The target is a bacterial alpha-2-macroglobulin from Bacillaceae, possibly a single domain of it: MEKIDNNTPNGAYLINTRSGSEYLIDISEGMKNLVRKNSKFKLRKDNEPIQIKEIVTLEIGKPAIFHIEPLGLGSQTTRITSEVIDITALEGNIL

The starting binder is a 92-residue minibinder: MEEEEITRERILVQFDDDPEEYDGYVQRVKKGNILYAFIEIIDPETGKKIYYSVVRGENGDGLTIYKKYDSNLTIEDLLKKLDEEFLKELLQ

Computed backbone of the complex, before any changes:
Amino acid sequence: MEKIDNNTPNGAYLINTRSGSEYLIDISEGMKNLVRKNSKFKLRKDNEPIQIKEIVTLEIGKPAIFHIEPLGLGSQTTRITSEVIDITALEGNIL
Amino acid sequence: MEEEEITRERILVQFDDDPEEYDGYVQRVKKGNILYAFIEIIDPETGKKIYYSVVRGENGDGLTIYKKYDSNLTIEDLLKKLDEEFLKELLQ
Repeated sequence: MEKIDNNTPNGAYLINTRSGSEYLIDISEGMKNLVRKNSKFKLRKDNEPIQIKEIVTLEIGKPAIFHIEPLGLGSQTTRITSEVIDITALEGNIL
Repeated sequence: MEEEEITRERILVQFDDDPEEYDGYVQRVKKGNILYAFIEIIDPETGKKIYYSVVRGENGDGLTIYKKYDSNLTIEDLLKKLDEEFLKELLQ
């Protein structure tokens, strides 16, 4: 699939980035989470679920931008990935 | 006609391939049915501001532009540049 936006069905999605990081995105009713894996550089709460406040952009060929729960200063944390190279809906997604 | 609505929030910015954590702000501007978001951080090597911008439509059908801009530009200048780029992307 080419992007994740407000029309994307509930379920689990695997995101691969050019730097090699993987993001497991879980979209459910009223809640979105990410789990960051296989990263070259450690960030806070790697391998743990992080609440997503907003998926600003998530599209093949562009960096992904997530607004997530505050992990430090301010009212939120913003993560900007390297270029997204693949988006895969995982088998067993809950619709 | 709706005018610009501007909000500014302090945020932590993290990049996927960079262990450094950046203090920054997100500035959101709504212009009509287009939501613009400007991420502002300080480059720790130069001490200068870096602006990044995102354009997003309200209904999920919009375009997203991720772009680094010179810190000497005003928000009005950035909005004009994004309107031009948004139109170009839409026409492709």

The site centers on the target strand running from Q76 to I80, along with neighboring strands and loops. The binder's first strand pairs with it through backbone hydrogen bonds. All structures and outcomes here come from computer prediction, with no laboratory measurement behind them.

The starting binder serves as the working design, and the first replacement is V to Q at position 13, in the pairing strand. Binder V13 only grazes target T78 and I80. In brief, the predicted result is much worse. No reliable bound arrangement emerges, perhaps because a longer, polar side chain fits poorly here.

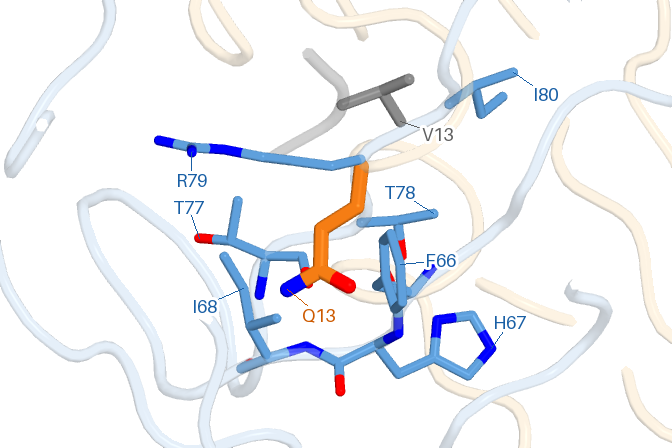
V to Q at position 13, overlaid on the earlier pose near target T78 and I80, with the old side chain gray, the new one orange and target residues blue. These views use one predicted model apiece and draw its polar contacts as dashes; the text goes by what most predictions agree on, which may be fewer bonds.

The next design combines I to L at position 11 with Q to Y at position 14. Binder I11 rests on target Q76, while binder Q14 lies against target T77 and R79, hydrogen-bonds to R79 and pairs with the backbone of T78 and I80. Benchmarked against the working design, it ranks far lower for predicted binding. Its placement on the target is uncertain, and either replacement could be responsible.

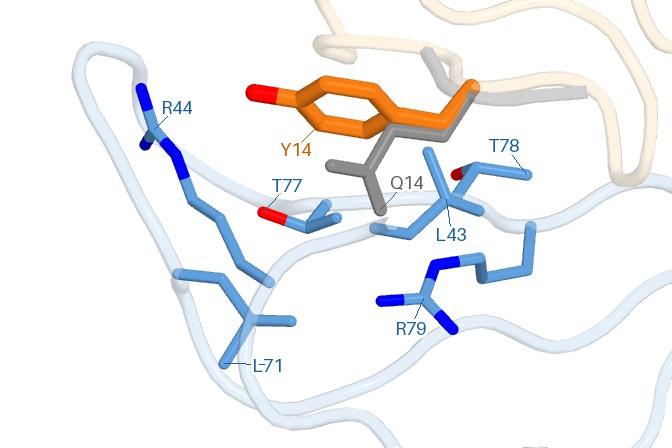
Q to Y at position 14, with target L43, R44, T77 and R79.

L to I at position 12 comes with D to N at position 23. Binder L12 touches target T77 and pairs with the backbone of Q76 and T78; binder D23, in the second strand, has no lasting target contact. With these replacements, predicted affinity falls. I12 keeps the pairing and adds target L73, and N23 stays unengaged, but binder D16 loses its hydrogen bonds to target S19 and S21. The strand may sit slightly differently, though neither replacement is isolated.

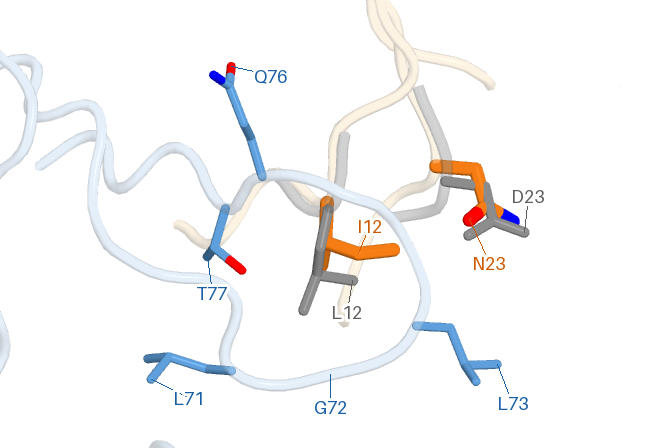
L to I at position 12 and D to N at position 23, with target L73, Q76 and T77.

I to V at position 11 trims the side chain resting on target Q76. This design's computed binding is on par with that of the working design, which stays in place. V11 still meets Q76, so the extra carbon of isoleucine seems dispensable.

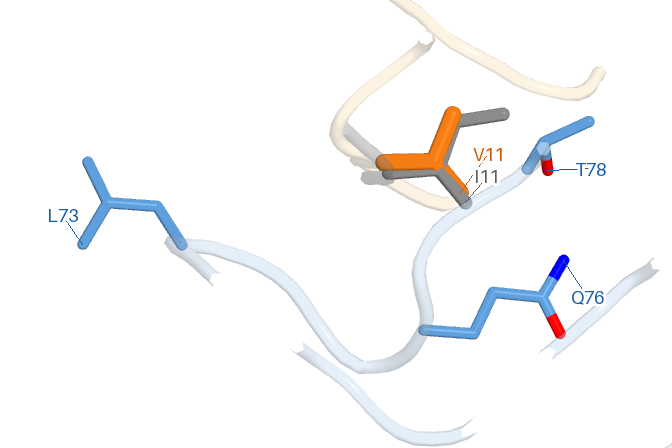
I to V at position 11, with target L73, Q76 and T78.

Q to H at position 14 alters the residue lying against target T77 and R79. If it is introduced, binding is expected to stay about the same, so it is not adopted. H14 trades T77 for target L43 while keeping the backbone pairing and the hydrogen bond to R79. A compact polar ring can apparently do glutamine's job.

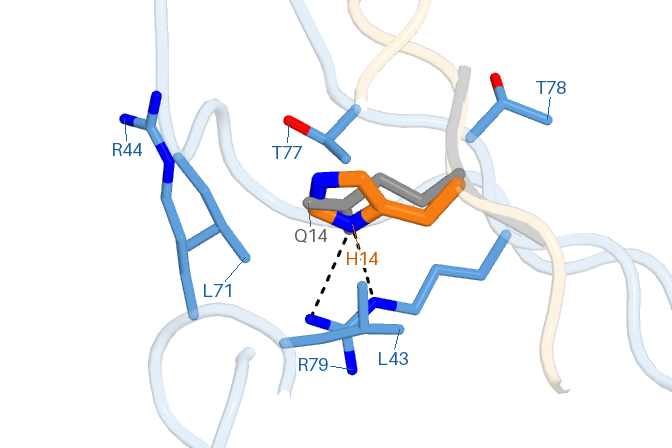
Q to H at position 14, with target L43, T77 and R79.

D to L at position 16 lies in the loop after the pairing strand. Binder D16 hydrogen-bonds to target T17, S19, S21 and Y23, forms a salt bridge with R36, touches T81 and pairs with the backbone of I80. The prediction, summed up, is far worse. The model finds no dependable pose. Leucine is similar in shape but has no charge or side-chain hydrogen bonding, which probably leaves this polar pocket unsatisfied.

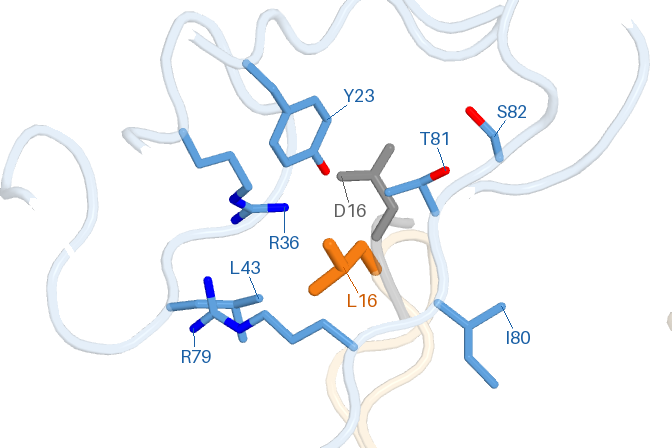
D to L at position 16, with target Y23, R36, I80 and T81.

E to L at position 9 changes an early strand residue that only brushes target S75 and Q76. Set against the working design, it ranks about equally for predicted binding and is left aside. L9 settles against Q76, but a nonpolar contact at this polar edge seems to add little.

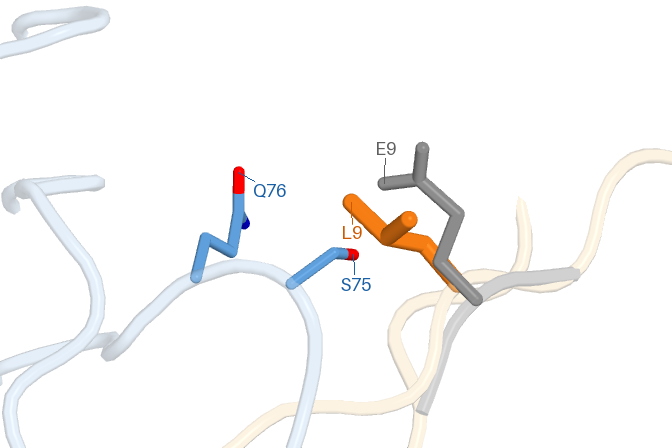
E to L at position 9, with target S75 and Q76.

I to V at position 11, beside target Q76, now accompanies D to R at position 16, in the pocket of target hydroxyls and R36. Modelled affinity falls sharply, and no trustworthy complex forms. Since V11 alone is neutral, arginine is the likely cause: it brings bulk and positive charge toward target R36.

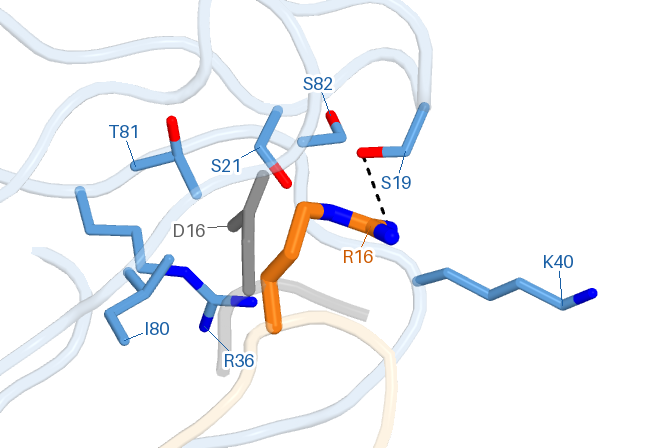
D to R at position 16, with target S19, S21 and R36.

L to M at position 12 is paired with V to A at position 26. Binder L12 contacts target T77, and binder V26, in the second strand, skims target Q76. Predicted binding is stronger than before, and this becomes the working design. M12 retains the pairing and T77 while reaching target L71, and A26 lightly touches target H67 and Q76. Binder R28 also gains a salt bridge to target E54. Flexible methionine may suit the nonpolar L71, but the credit belongs to the pair.

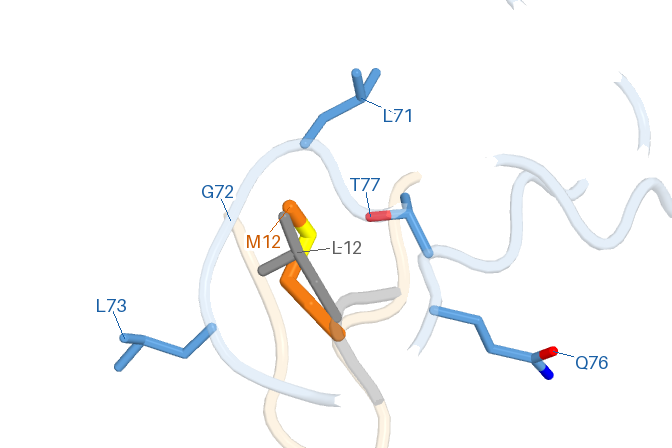
L to M at position 12, with target L71, L73 and T77.

V to R at position 13 joins E to W at position 21. Binder V13 sits loosely by target T78 and I80, and binder E21, in a loop, forms a salt bridge with target R44. If both are introduced, binding is predicted to weaken greatly. The binder's position is unresolved; crowding at 13, loss of the charge pair, or both could explain it.

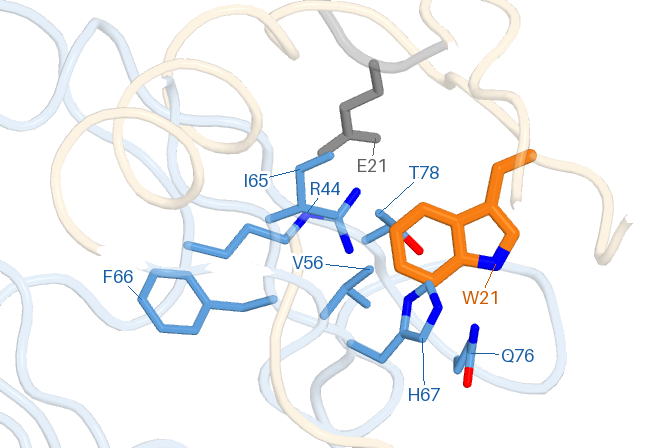
E to W at position 21, overlaid on the earlier pose, with target R44, H67 and T78.

M to H at position 12 comes with D to L at position 61. Binder M12 lies on target L71 and T77, and loop residue D61 hydrogen-bonds to target N7. In a word, the forecast is worse. H12 keeps the backbone pairing but exchanges L71 and T77 for target G72, and L61 has no stable partner. Either the lost nonpolar contact or the lost hydrogen bond may matter.

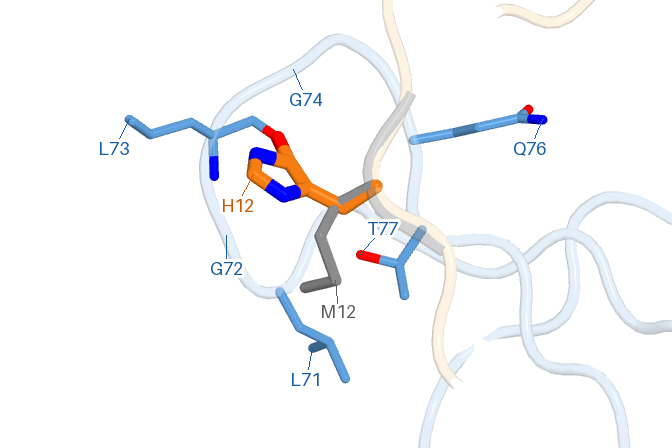
M to H at position 12, with target L71, G72 and T77.

M to D at position 12 and V to R at position 13 change neighbors that touch target L71 and T77 and, faintly, T78 and I80. Compared with the working design, this one ranks far lower for predicted binding. No clear binding mode appears. Aspartate is a poor chemical match for L71, but R13 also occurs in an earlier large loss and might suffice alone.

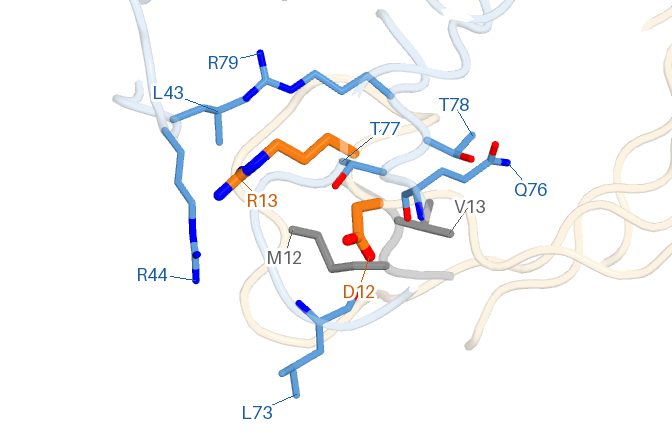
M to D at position 12 and V to R at position 13, overlaid on the earlier pose, with target Q76, T77, T78 and R79.

F to W at position 15 and P to W at position 19 enlarge the strand residue on target I80 and the loop residue on target F41. Through these replacements, expected affinity drops steeply. The complex cannot be modelled reliably. The large rings may not fit, or the loop may need proline's rigidity.

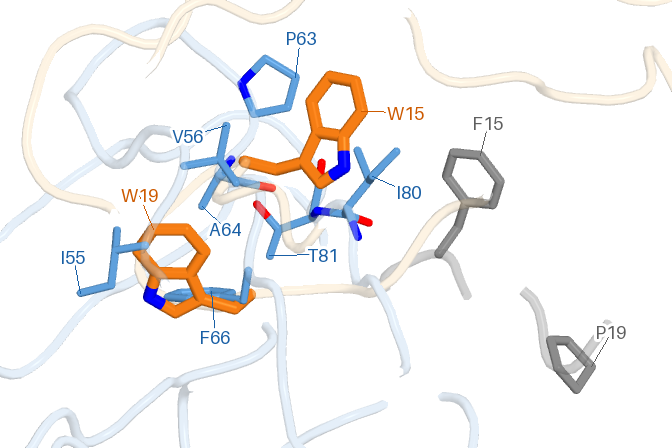
F to W at position 15 and P to W at position 19, overlaid on the earlier pose, with target V56, P63 and I80.

Q to Y at position 14 returns alongside I to L at position 39. Binder Q14 hydrogen-bonds to target R79, and binder I39, in the third strand, leans on target H67 and T78. This design's predicted binding is far weaker than the working design's, with no settled pose. Both Y14 designs fare badly while H14 is tolerated, suggesting that tyrosine is too large, although it is never tried alone.

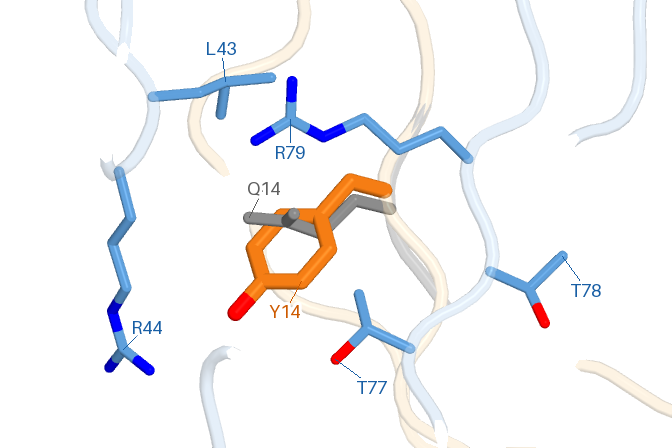
Q to Y at position 14, with target L43, R44, T77 and R79.

E to T at position 21 alters the binder's salt-bridge partner for target R44. If it is introduced, binding is expected to weaken. T21 makes no lasting target contact, and nearby binder D17 loses touch with target F41. Short, neutral threonine presumably cannot replace glutamate's reach and charge.

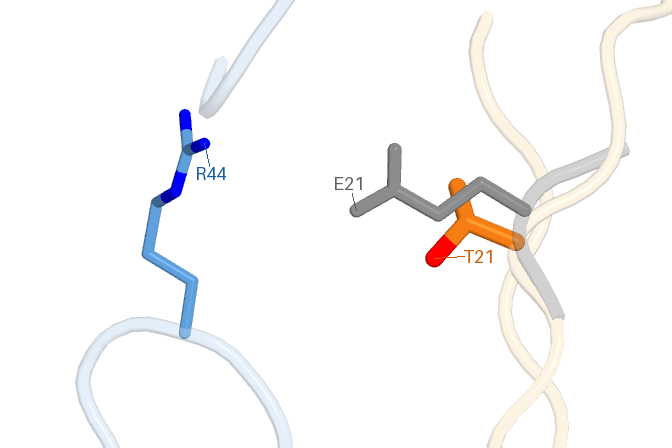
E to T at position 21, with target R44.

I to V at position 11, on target Q76, is now tried with M12 and A26 present. In a word, the prediction is better, and this becomes the working design. V11 touches target T78 as well as Q76, and binder E9 gains a hydrogen bond to Q76. The same replacement is neutral in the starting binder, so the smaller side chain may let the strand settle closer only in this new setting.

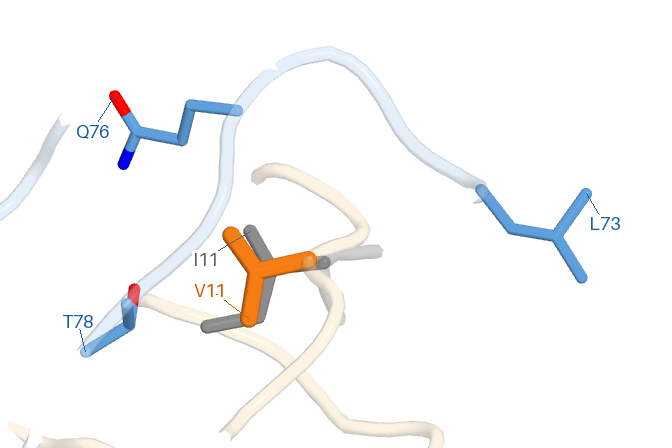
I to V at position 11, with target L73, Q76 and T78.

E to D at position 58 accompanies Y to V at position 66. Loop residue E58 just reaches target N6, while binder Y66, in the fifth strand, covers target K62, P63 and I65. Benchmarked against the working design, the pair ranks lower for predicted binding. D58 makes a backbone hydrogen bond to N6, but V66 merely grazes P63. Losing the ring's broad contact is a plausible, unisolated cause.

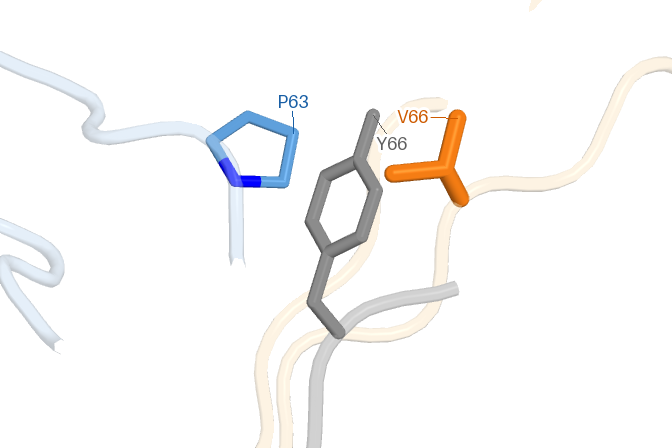
Y to V at position 66 beside target P63, with the old binder overlaid on the new pose.

I to L at position 34 comes with Y to E at position 52. Binder I34, in the third strand, has no regular target contact, and binder Y52, in the fourth, touches target I80. With these replacements, computed affinity rises, and both enter the working design. L34 remains unengaged, E52 still meets I80, and binder E9 loses its hydrogen bond to target Q76. These contacts do not explain the gain.

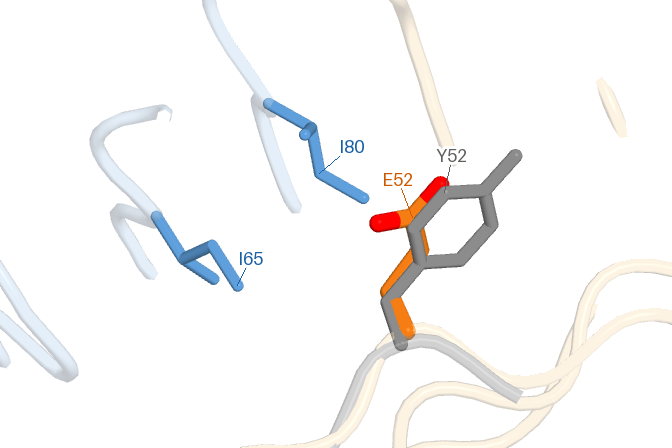
Y to E at position 52, with target I65 and I80.

V to L at position 13 is combined with D to E at position 17. Binder V13 lightly touches target T78 and I80, as loop residue D17 does target S19 and F41. Predicted binding is far weaker than that of the working design, and no credible pose emerges. Leucine is nonpolar, so size may be the problem at 13, though E17 could also disturb the loop carrying D16.

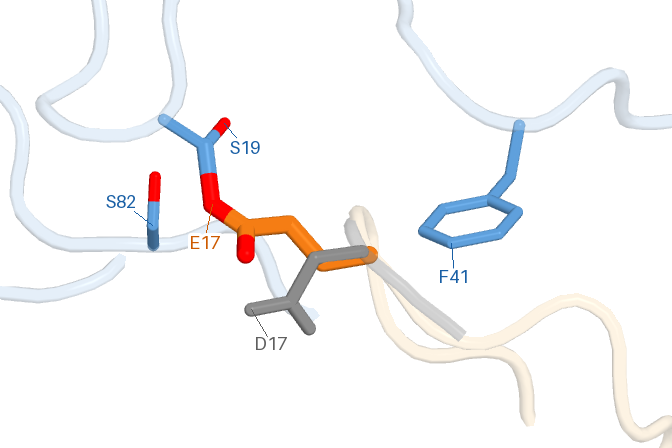
D to E at position 17, with target S19, F41 and S82.

The best design overall carries V11, M12, A26, L34 and E52. It has a confidently modelled interface and is predicted to bind far better than the starting binder: MEEEEITRERVMVQFDDDPEEYDGYAQRVKKGNLLYAFIEIIDPETGKKIYESVVRGENGDGLTIYKKYDSNLTIEDLLKKLDEEFLKELLQ

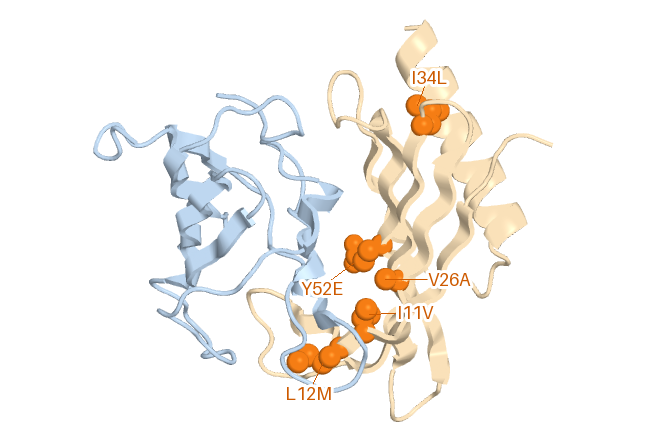
The final complex, with the target pale blue, the binder pale orange and side chains that differ from the start shown as orange spheres.

For this target, the predictions favor a strand that pairs with target Q76, T78 and I80 through binder positions 12, 14 and 16. They favor aspartate at 16, facing the target's hydroxyl pocket and R36, and glutamate at 21, opposite target R44. Along the strand, they favor valine at 11 and 13 and a moderately sized polar residue, glutamine or histidine, at 14.

Evidence from paired replacements is less certain. It supports flexible, nonpolar methionine at 12, introduced with A26, and L34 together with E52. It also argues for keeping F15 on target I80, P19 on target F41 and Y66 on target P63. The predictions weigh most heavily against replacing D16 or enlarging V13, where every design tried loses badly, and they also discourage tyrosine at 14 and tryptophans at 15 and 19.